Interviewer: The target is a CpXC domain-containing protein from Bacteroidales, possibly a single domain of it: MRKLLCPQCKIAGLYVKNEKKERLLVYVSDEGEVVPRNLEENMEGFDLTIVYCLGCSWSGSPKKLVKR

The starting design is an 86-residue minibinder: QSIREDMIDMIRDIFGEDVRYEVEPIPSEEGEGYIATIDWRGREYLLLSVSEEEARRIVGDQGEPESVRYRRREFVFVRVKPPLNQ

Here is the predicted structure of the unmutated complex.
Amino acid sequence: MRKLLCPQCKIAGLYVKNEKKERLLVYVSDEGEVVPRNLEENMEGFDLTIVYCLGCSWSGSPKKLVKR
Amino acid sequence: QSIREDMIDMIRDIFGEDVRYEVEPIPSEEGEGYIATIDWRGREYLLLSVSEEEARRIVGDQGEPESVRYRRREFVFVRVKPPLNQ
């Protein structure tokens, strides 16, 4: 399975946030699906329209992520 | 699988198989802790298996600790500041 990368630093380490500023580590598939890396995590309440790079300051729409 | 092995798997999963890293044991309030130093494309990162509070004491002002979960474990990830940005 292919995981999309941060356009800036090219890692597959992304997270999403909820209103409490909790971070949920995710990856984004080739199909654009935001998937939690800890499969037991509930994504309810998390804003999936913006992802944040764990490795740099980039954030943006999952649609702006790049392929390897 | 051990904490150390899960750290290594997380590093390879996030950065890829060609990432450079070293893992060292460190003291922790909960017993055995680890710190990984990671080099990716000329940038330095730390991954720690201690609490966020312990990580802040170890890291100081080198970067901002960020708690993340991987395989039912809590890790602390740090983007290390370049010396010139201090």
């Amino acid at each position: 399975m292919r995981k999309l990368l941060c356009p800036q630093c090219k890692i597959a380490g992304l997270y999403v946030k909820n209103e409490k500023k909790e971070r949920l580590l995710v990856y984004v598939s080739d199909e654009g699906e935001v998937v939690p890396r800890n499969l037991e995590e509930n994504m309810e309440g998390f804003d999936l329209t913006i992802v944040y790079c764990l490795g740099c300051s980039w954030s943006g729409s999952p649609k702006k992520l790049v392929k390897r | 699988q051990s904490i150390r092995e899960d750290m290594i798997d997380m590093i390879r999963d996030i950065f890829g198989e060609d990432v450079r890293y070293e893992v060292e044991p460190i003291p922790s309030e909960e017993g055995e802790g680890y710190i990984a130093t990671i080099d990716w494309r000329g940038r330095e990162y730390l991954l720690l298996s201690v609490s966020e509070e312990e990580a802040r004491r170890i890291v100081g002002d080198q970067g901002e600790p960020e708690s993340v979960r991987y395989r039912r474990r809590e890790f602390v990830f740090v983007r290390v500041k370049p010396p010139l940005n201090q």

Where do they meet?

Designer: The binder's first helix lies against the target loop around Ile11, Ala12 and Gly13. Its strands cover a second target loop, Leu54 to Cys56, and reach the target's Arg23. Salt bridges extend to the target's Arg37, Glu40 and Glu41. All structures and outcomes here are computed predictions, untested by experiment.

Interviewer: So if I change the binder's isoleucine 14 to lysine, does binding go down?

Designer: Yes, predicted binding drops sharply. Ile14, in the first helix, rests against the target's Ile11 and Gly13 and shares a backbone hydrogen bond with Ala12. The lysine design has no reliable placement. I infer that a long, charged side chain fits poorly where the backbones come so close.

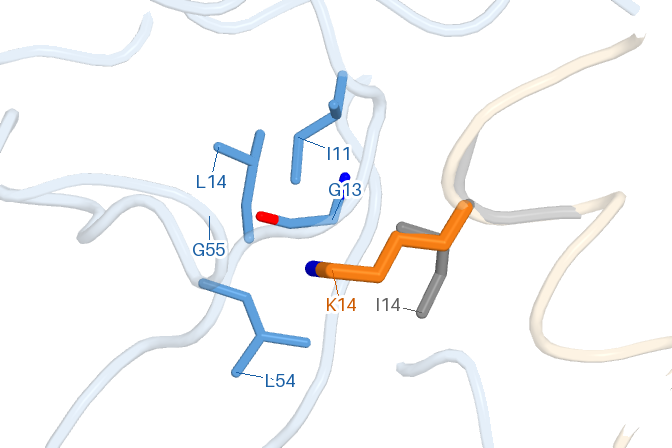
Isoleucine 14 to lysine, overlaid on the earlier pose, with the old side chain gray, the new orange, and target residues including Ile11 and Gly13 blue. Dashes in these pictures mark polar contacts in a single prediction; the description keeps to bonds found in a majority of the models.

Interviewer: Tell me plainly whether aspartate 13 to tryptophan helps or harms.

Designer: It harms predicted binding. Asp13, on the same helix, forms a salt bridge with the target's Arg37. A bulky, neutral ring cannot replace that charge pairing, which may be why the pose becomes uncertain.

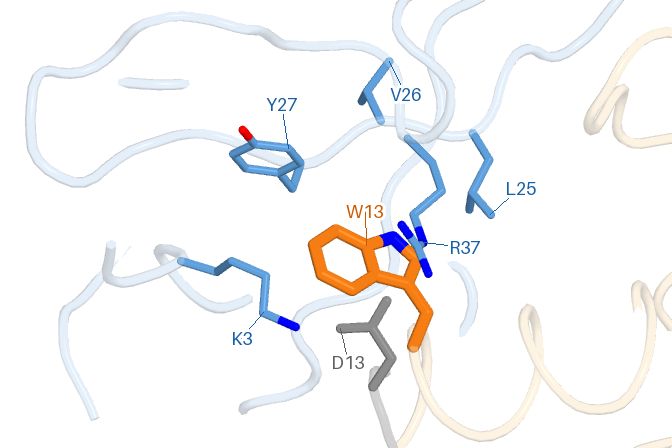
Aspartate 13 to tryptophan, with target Lys3, Leu25, Tyr27 and Arg37.

Interviewer: Does phenylalanine 77 to leucine impair binding?

Designer: Yes, modelled binding is impaired. Phe77, on the binder's fifth strand, lies against the target's Leu54. Leucine is also hydrophobic but may cover it less well, though no dependable pose is available to confirm that.

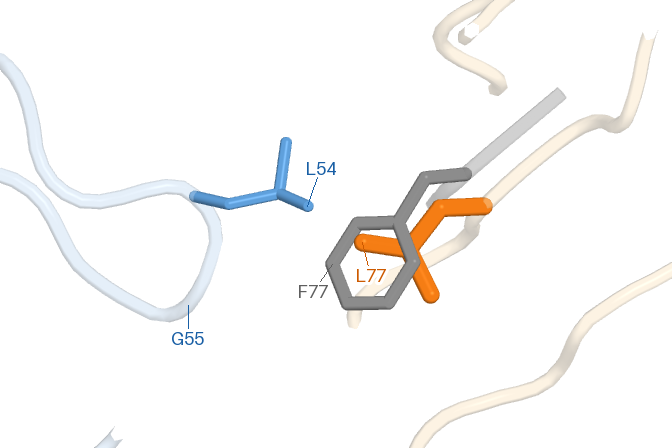
Phenylalanine 77 to leucine, with target Leu54 and Gly55.

Interviewer: If I change isoleucine 14 to glutamate, does binding go down?

Designer: Yes, it drops steeply in the prediction, and the helix has no clear seat on the target's Ile11 loop. Both charges fare badly here, suggesting that the trouble is length or the burial of charge, whatever its sign.

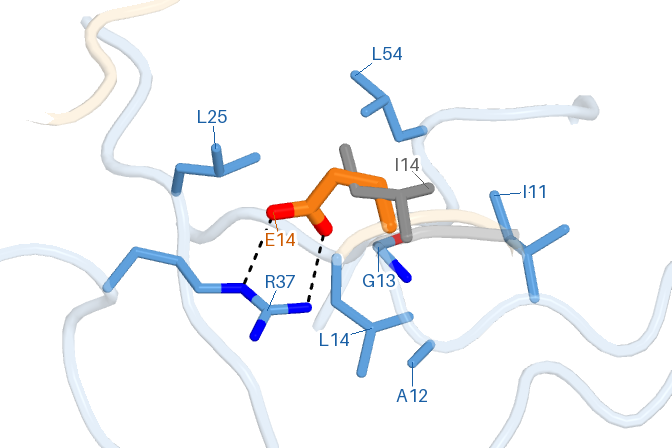
Isoleucine 14 to glutamate, with target Ile11, Ala12 and Gly13.

Interviewer: Does methionine 10 to isoleucine help or harm?

Designer: It harms computed binding. Met10, in the binder's first helix, only grazes the target's Leu25, and the isoleucine design cannot be placed with confidence. So faint a contact does not explain the loss.

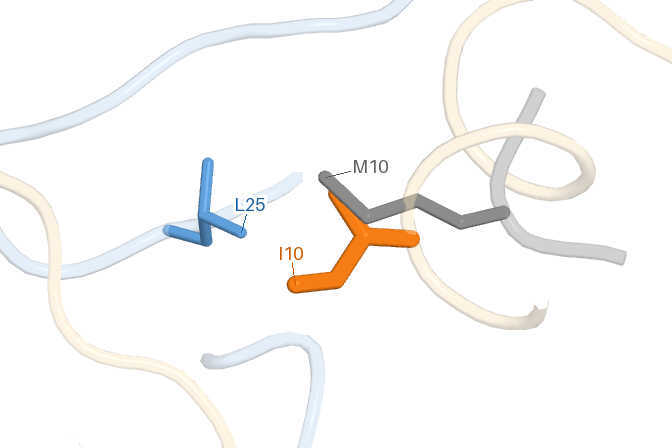
Methionine 10 to isoleucine, with target Leu25.

Interviewer: Does arginine 72 to glycine impair binding?

Designer: No, it improves predicted binding. Arg72, in a binder loop, forms a salt bridge with the target's Glu40, while glycine merely brushes the target's Asn38. Glycine allows backbone shapes that other residues resist, so the loop may settle more comfortably. This design replaces the start as the baseline.

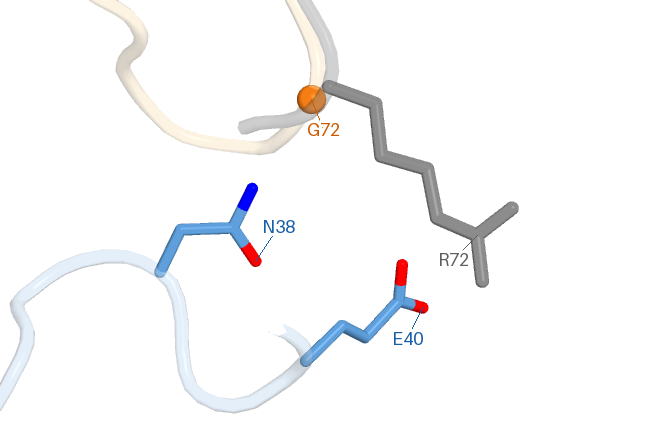
Arginine 72 to glycine, with target Asn38 and Glu40.

Interviewer: So if I now change arginine 79 to methionine, does binding go down?

Designer: Yes, it is predicted to drop. Arg79, on the binder's fifth strand, lies over the target's Gly55 and Cys56 and hydrogen-bonds to the Cys56 backbone. Methionine keeps the packing but loses the bond, which probably accounts for the difference.

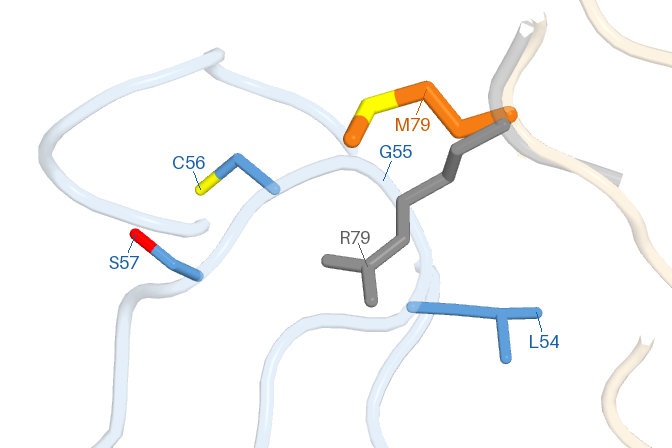
Arginine 79 to methionine, with target Leu54 through Ser57.

Interviewer: Tell me whether phenylalanine 77 to leucine helps or harms on this baseline.

Designer: It harms modelled binding, this time severely. With the ring gone from the target's Leu54, again no convincing pose emerges. The binder's Gly72 evidently does not compensate.

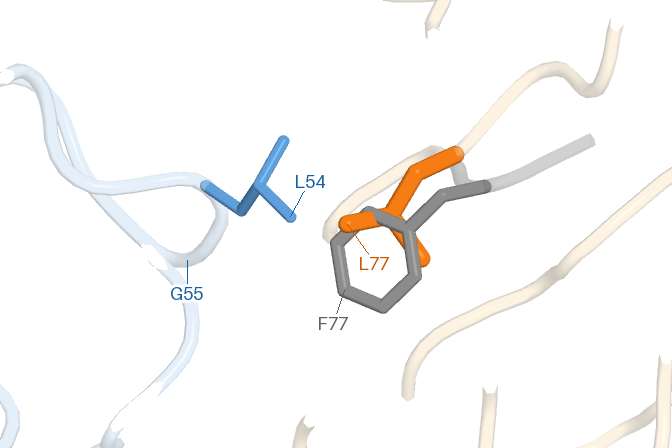
Phenylalanine 77 to leucine in the Gly72 binder, with target Leu54 and Gly55.

Interviewer: Does arginine 69 to isoleucine impair binding?

Designer: Yes, predicted binding is impaired. Arg69, on the binder's fourth strand, pairs with the target's Glu41. Isoleucine only skims the target's Arg23, Leu25 and Glu41, apparently too little packing to repay the lost salt bridge.

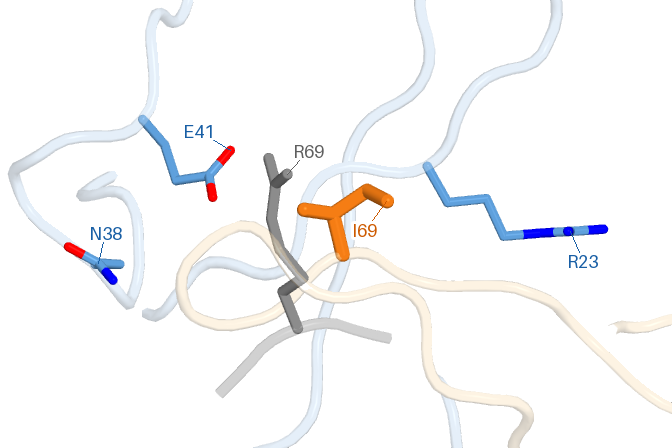
Arginine 69 to isoleucine, with target Arg23, Asn38 and Glu41.

Interviewer: If I change glutamate 66 to methionine, does binding go down?

Designer: No, computed binding goes up greatly. In the baseline, Glu66 on the fourth strand makes a salt bridge with the target's Arg23. Methionine lies against both Arg23 and the target's Leu54. Hydrogen bonds also appear from the binder's Gly72 backbone to the target's Asn38, and from the binder's Arg79 to the Leu54 backbone. In this particular design, a flexible nonpolar chain may help the wider interface settle. The baseline now carries Met66 and Gly72.

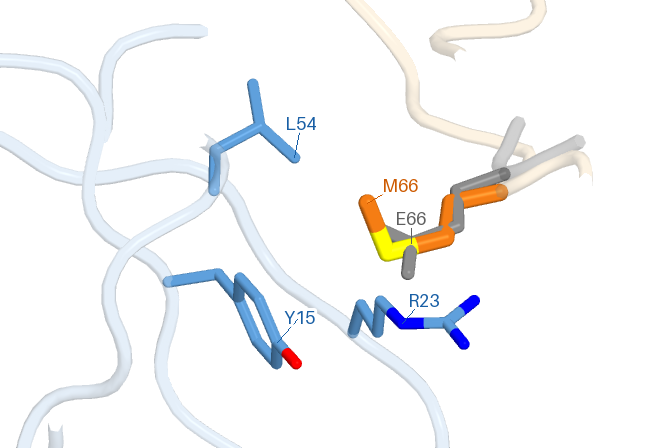
Glutamate 66 to methionine, with target Tyr15, Arg23 and Leu54.

Interviewer: With those in place, does isoleucine 14 to lysine help or harm?

Designer: It harms predicted binding badly. Isoleucine still meets the target's Ile11, Ala12 and Gly13, whereas lysine again leaves the placement unresolved. Gains elsewhere do not seem to make a long, charged chain acceptable here.

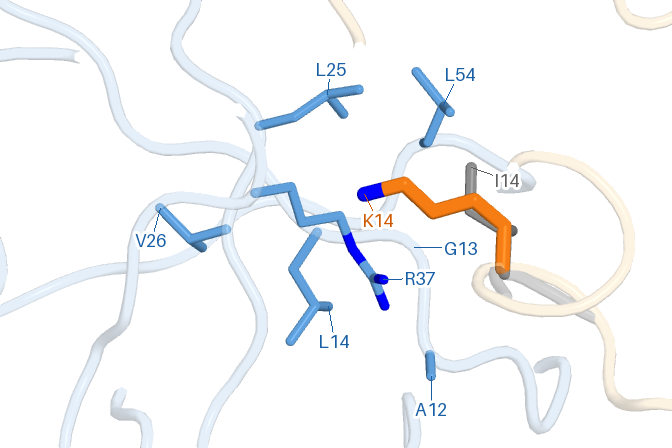
Isoleucine 14 to lysine, overlaid on the baseline's pose, with target Ala12, Gly13 and Leu25.

Interviewer: Does glycine 72 to histidine impair binding?

Designer: Yes, it is expected to. Histidine touches and hydrogen-bonds to the target's Glu40, replacing glycine's backbone bond to Asn38. The binder's Trp40 and Arg79 also lose bonds to the target backbone at Cys9 and Leu54. Arginine and histidine both engage Glu40 yet trail glycine, so loop freedom may matter more than that contact.

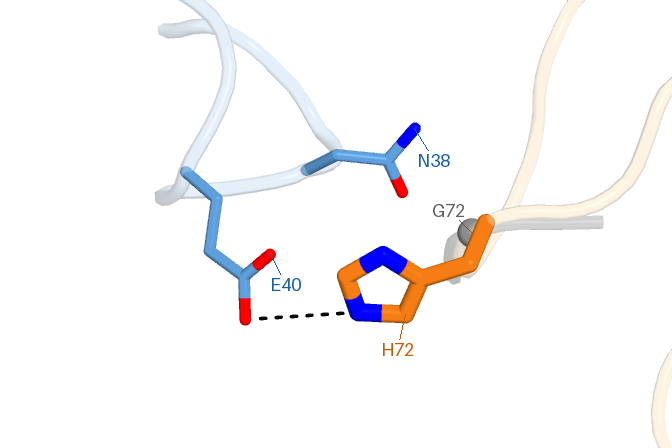
Glycine 72 to histidine, with target Asn38 and Glu40.

Interviewer: If I change arginine 71 to serine, does binding go down?

Designer: No, it holds steady in the prediction. Either residue in this binder loop scarcely reaches the target's Asn38. The neighbouring Gly72 loses its bond to Asn38 at no evident cost. The baseline keeps Arg71.

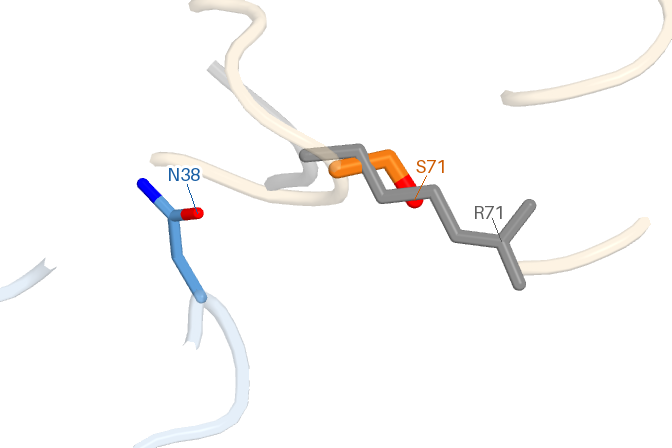
Arginine 71 to serine, with target Asn38.

Interviewer: Tell me plainly whether phenylalanine 77 to lysine helps or harms.

Designer: It harms modelled binding greatly. Lysine still touches the target's Leu54 and adds a hydrogen bond to its backbone. Other contacts appear too, including one between the binder's Met66 and the target's Tyr15. But Met66 leaves Leu54, and the binder's Gly72 and Arg79 lose their bonds to the target's Asn38 and Leu54. Taken with leucine, this suggests the spot favors a broad aromatic face.

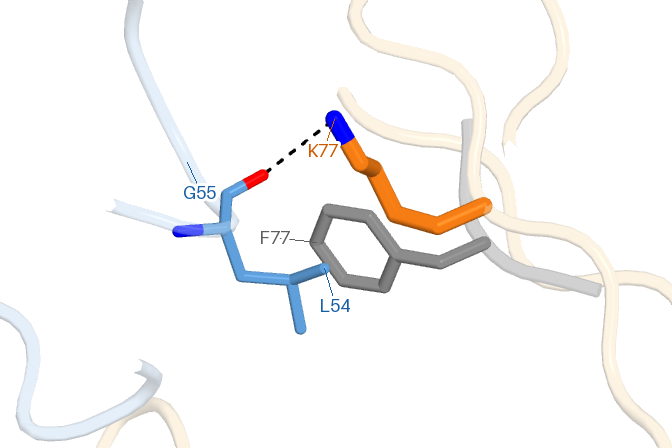
Phenylalanine 77 to lysine, with target Leu54 and Gly55.

Interviewer: Does isoleucine 14 to serine impair binding?

Designer: No, it improves predicted binding. Serine gives up isoleucine's packing, but its backbone bonds to both Ala12 and Gly13 of the target. The binder's Met10 now rests on the target's Leu25, and its Asp13 gains packing and a backbone hydrogen bond with the target's Arg37. A salt bridge to the target's Lys3 and a bond to its Cys9 go, as does a like-charge approach between the binder's Arg41 and the target's Lys10. I infer that a small, neutral residue lets the helix sit closer, which lysine and glutamate would not. Ser14 joins the baseline.

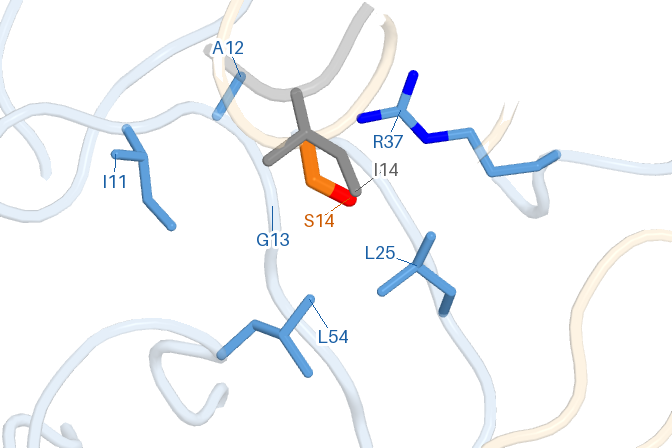
Isoleucine 14 to serine, with target Ile11, Ala12, Gly13, Leu25 and Arg37.

Interviewer: So if I revert methionine 66 to glutamate, does binding go down?

Designer: No, computed binding holds about steady. Here methionine lies against the target's Tyr15 and Arg23. Glutamate keeps only the Arg23 contact, and the binder's Arg79 loses a bond to the target's Cys53 backbone. Methionine's advantage seems to depend on its surroundings, perhaps because it no longer covers the target's Leu54. The baseline keeps Met66.

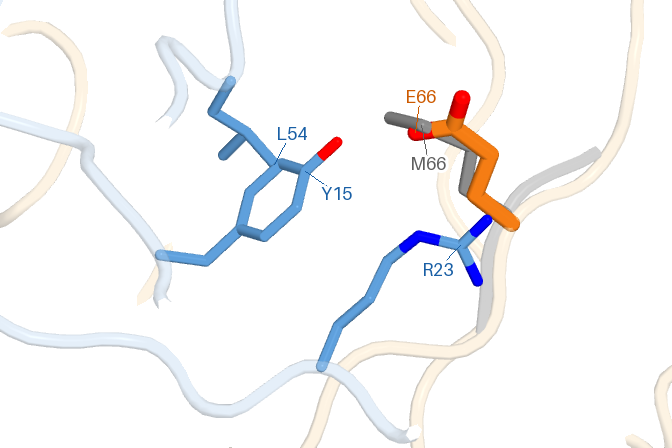
Methionine 66 to glutamate, with target Tyr15, Arg23 and Leu54.

Interviewer: Does arginine 43 to glutamate impair binding?

Designer: No, predicted binding is left intact. Arg43, on the binder's third strand, hardly reaches the target's Gly55, and glutamate makes no lasting contact, which may be why reversing the charge is tolerated. The binder's Tyr45 loses its bond to the Gly55 backbone without clear penalty. The edit is not carried forward.

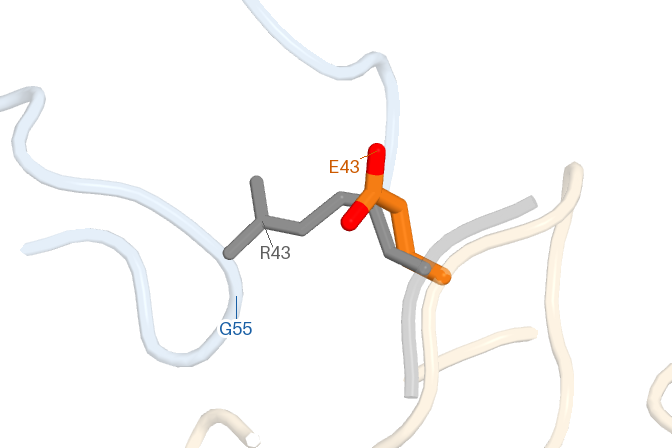
Arginine 43 to glutamate, with target Gly55.

Interviewer: Which design comes out best overall?

Designer: The one combining isoleucine 14 to serine, glutamate 66 to methionine and arginine 72 to glycine. Its interface is confidently modelled, and it is predicted to bind far better than the start.

Its sequence is: QSIREDMIDMIRDSFGEDVRYEVEPIPSEEGEGYIATIDWRGREYLLLSVSEEEARRIVGDQGEPMSVRYRGREFVFVRVKPPLNQ

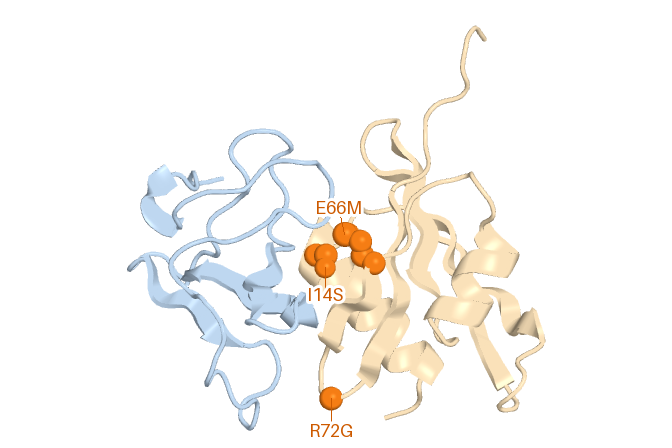
The whole final complex, with the target pale blue, the binder pale orange, and side chains that differ from the start as orange spheres.

Interviewer: What does this target want from a binder?

Designer: Along the helix, the predictions favor a small, neutral residue at 14, with its backbone bonded to the target's Ala12 and Gly13. Around it, the binder's Asp13 pairs with the target's Arg37, Met10 meets the target's Leu25, and Phe15 and Trp40 cover the target's Ile11.

On the binder's strands, they favor aromatic Phe77 against the target's Leu54, and Arg79 donating hydrogen bonds to that loop's backbone. The binder's Arg69 pairs with the target's Glu22 and Glu41, while its backbone bonds to the target strand at Arg23 and Leu25. Methionine at binder position 66 helps greatly in one setting and little in another. Glycine suits the loop at 72, and positions 43 and 71 tolerate the edits tried.

The predictions argue against long, charged residues at 14, leucine or lysine at 77, arginine or histidine at 72, isoleucine at 10, and trading the polar contacts at 13, 69 or 79 for hydrophobic side chains.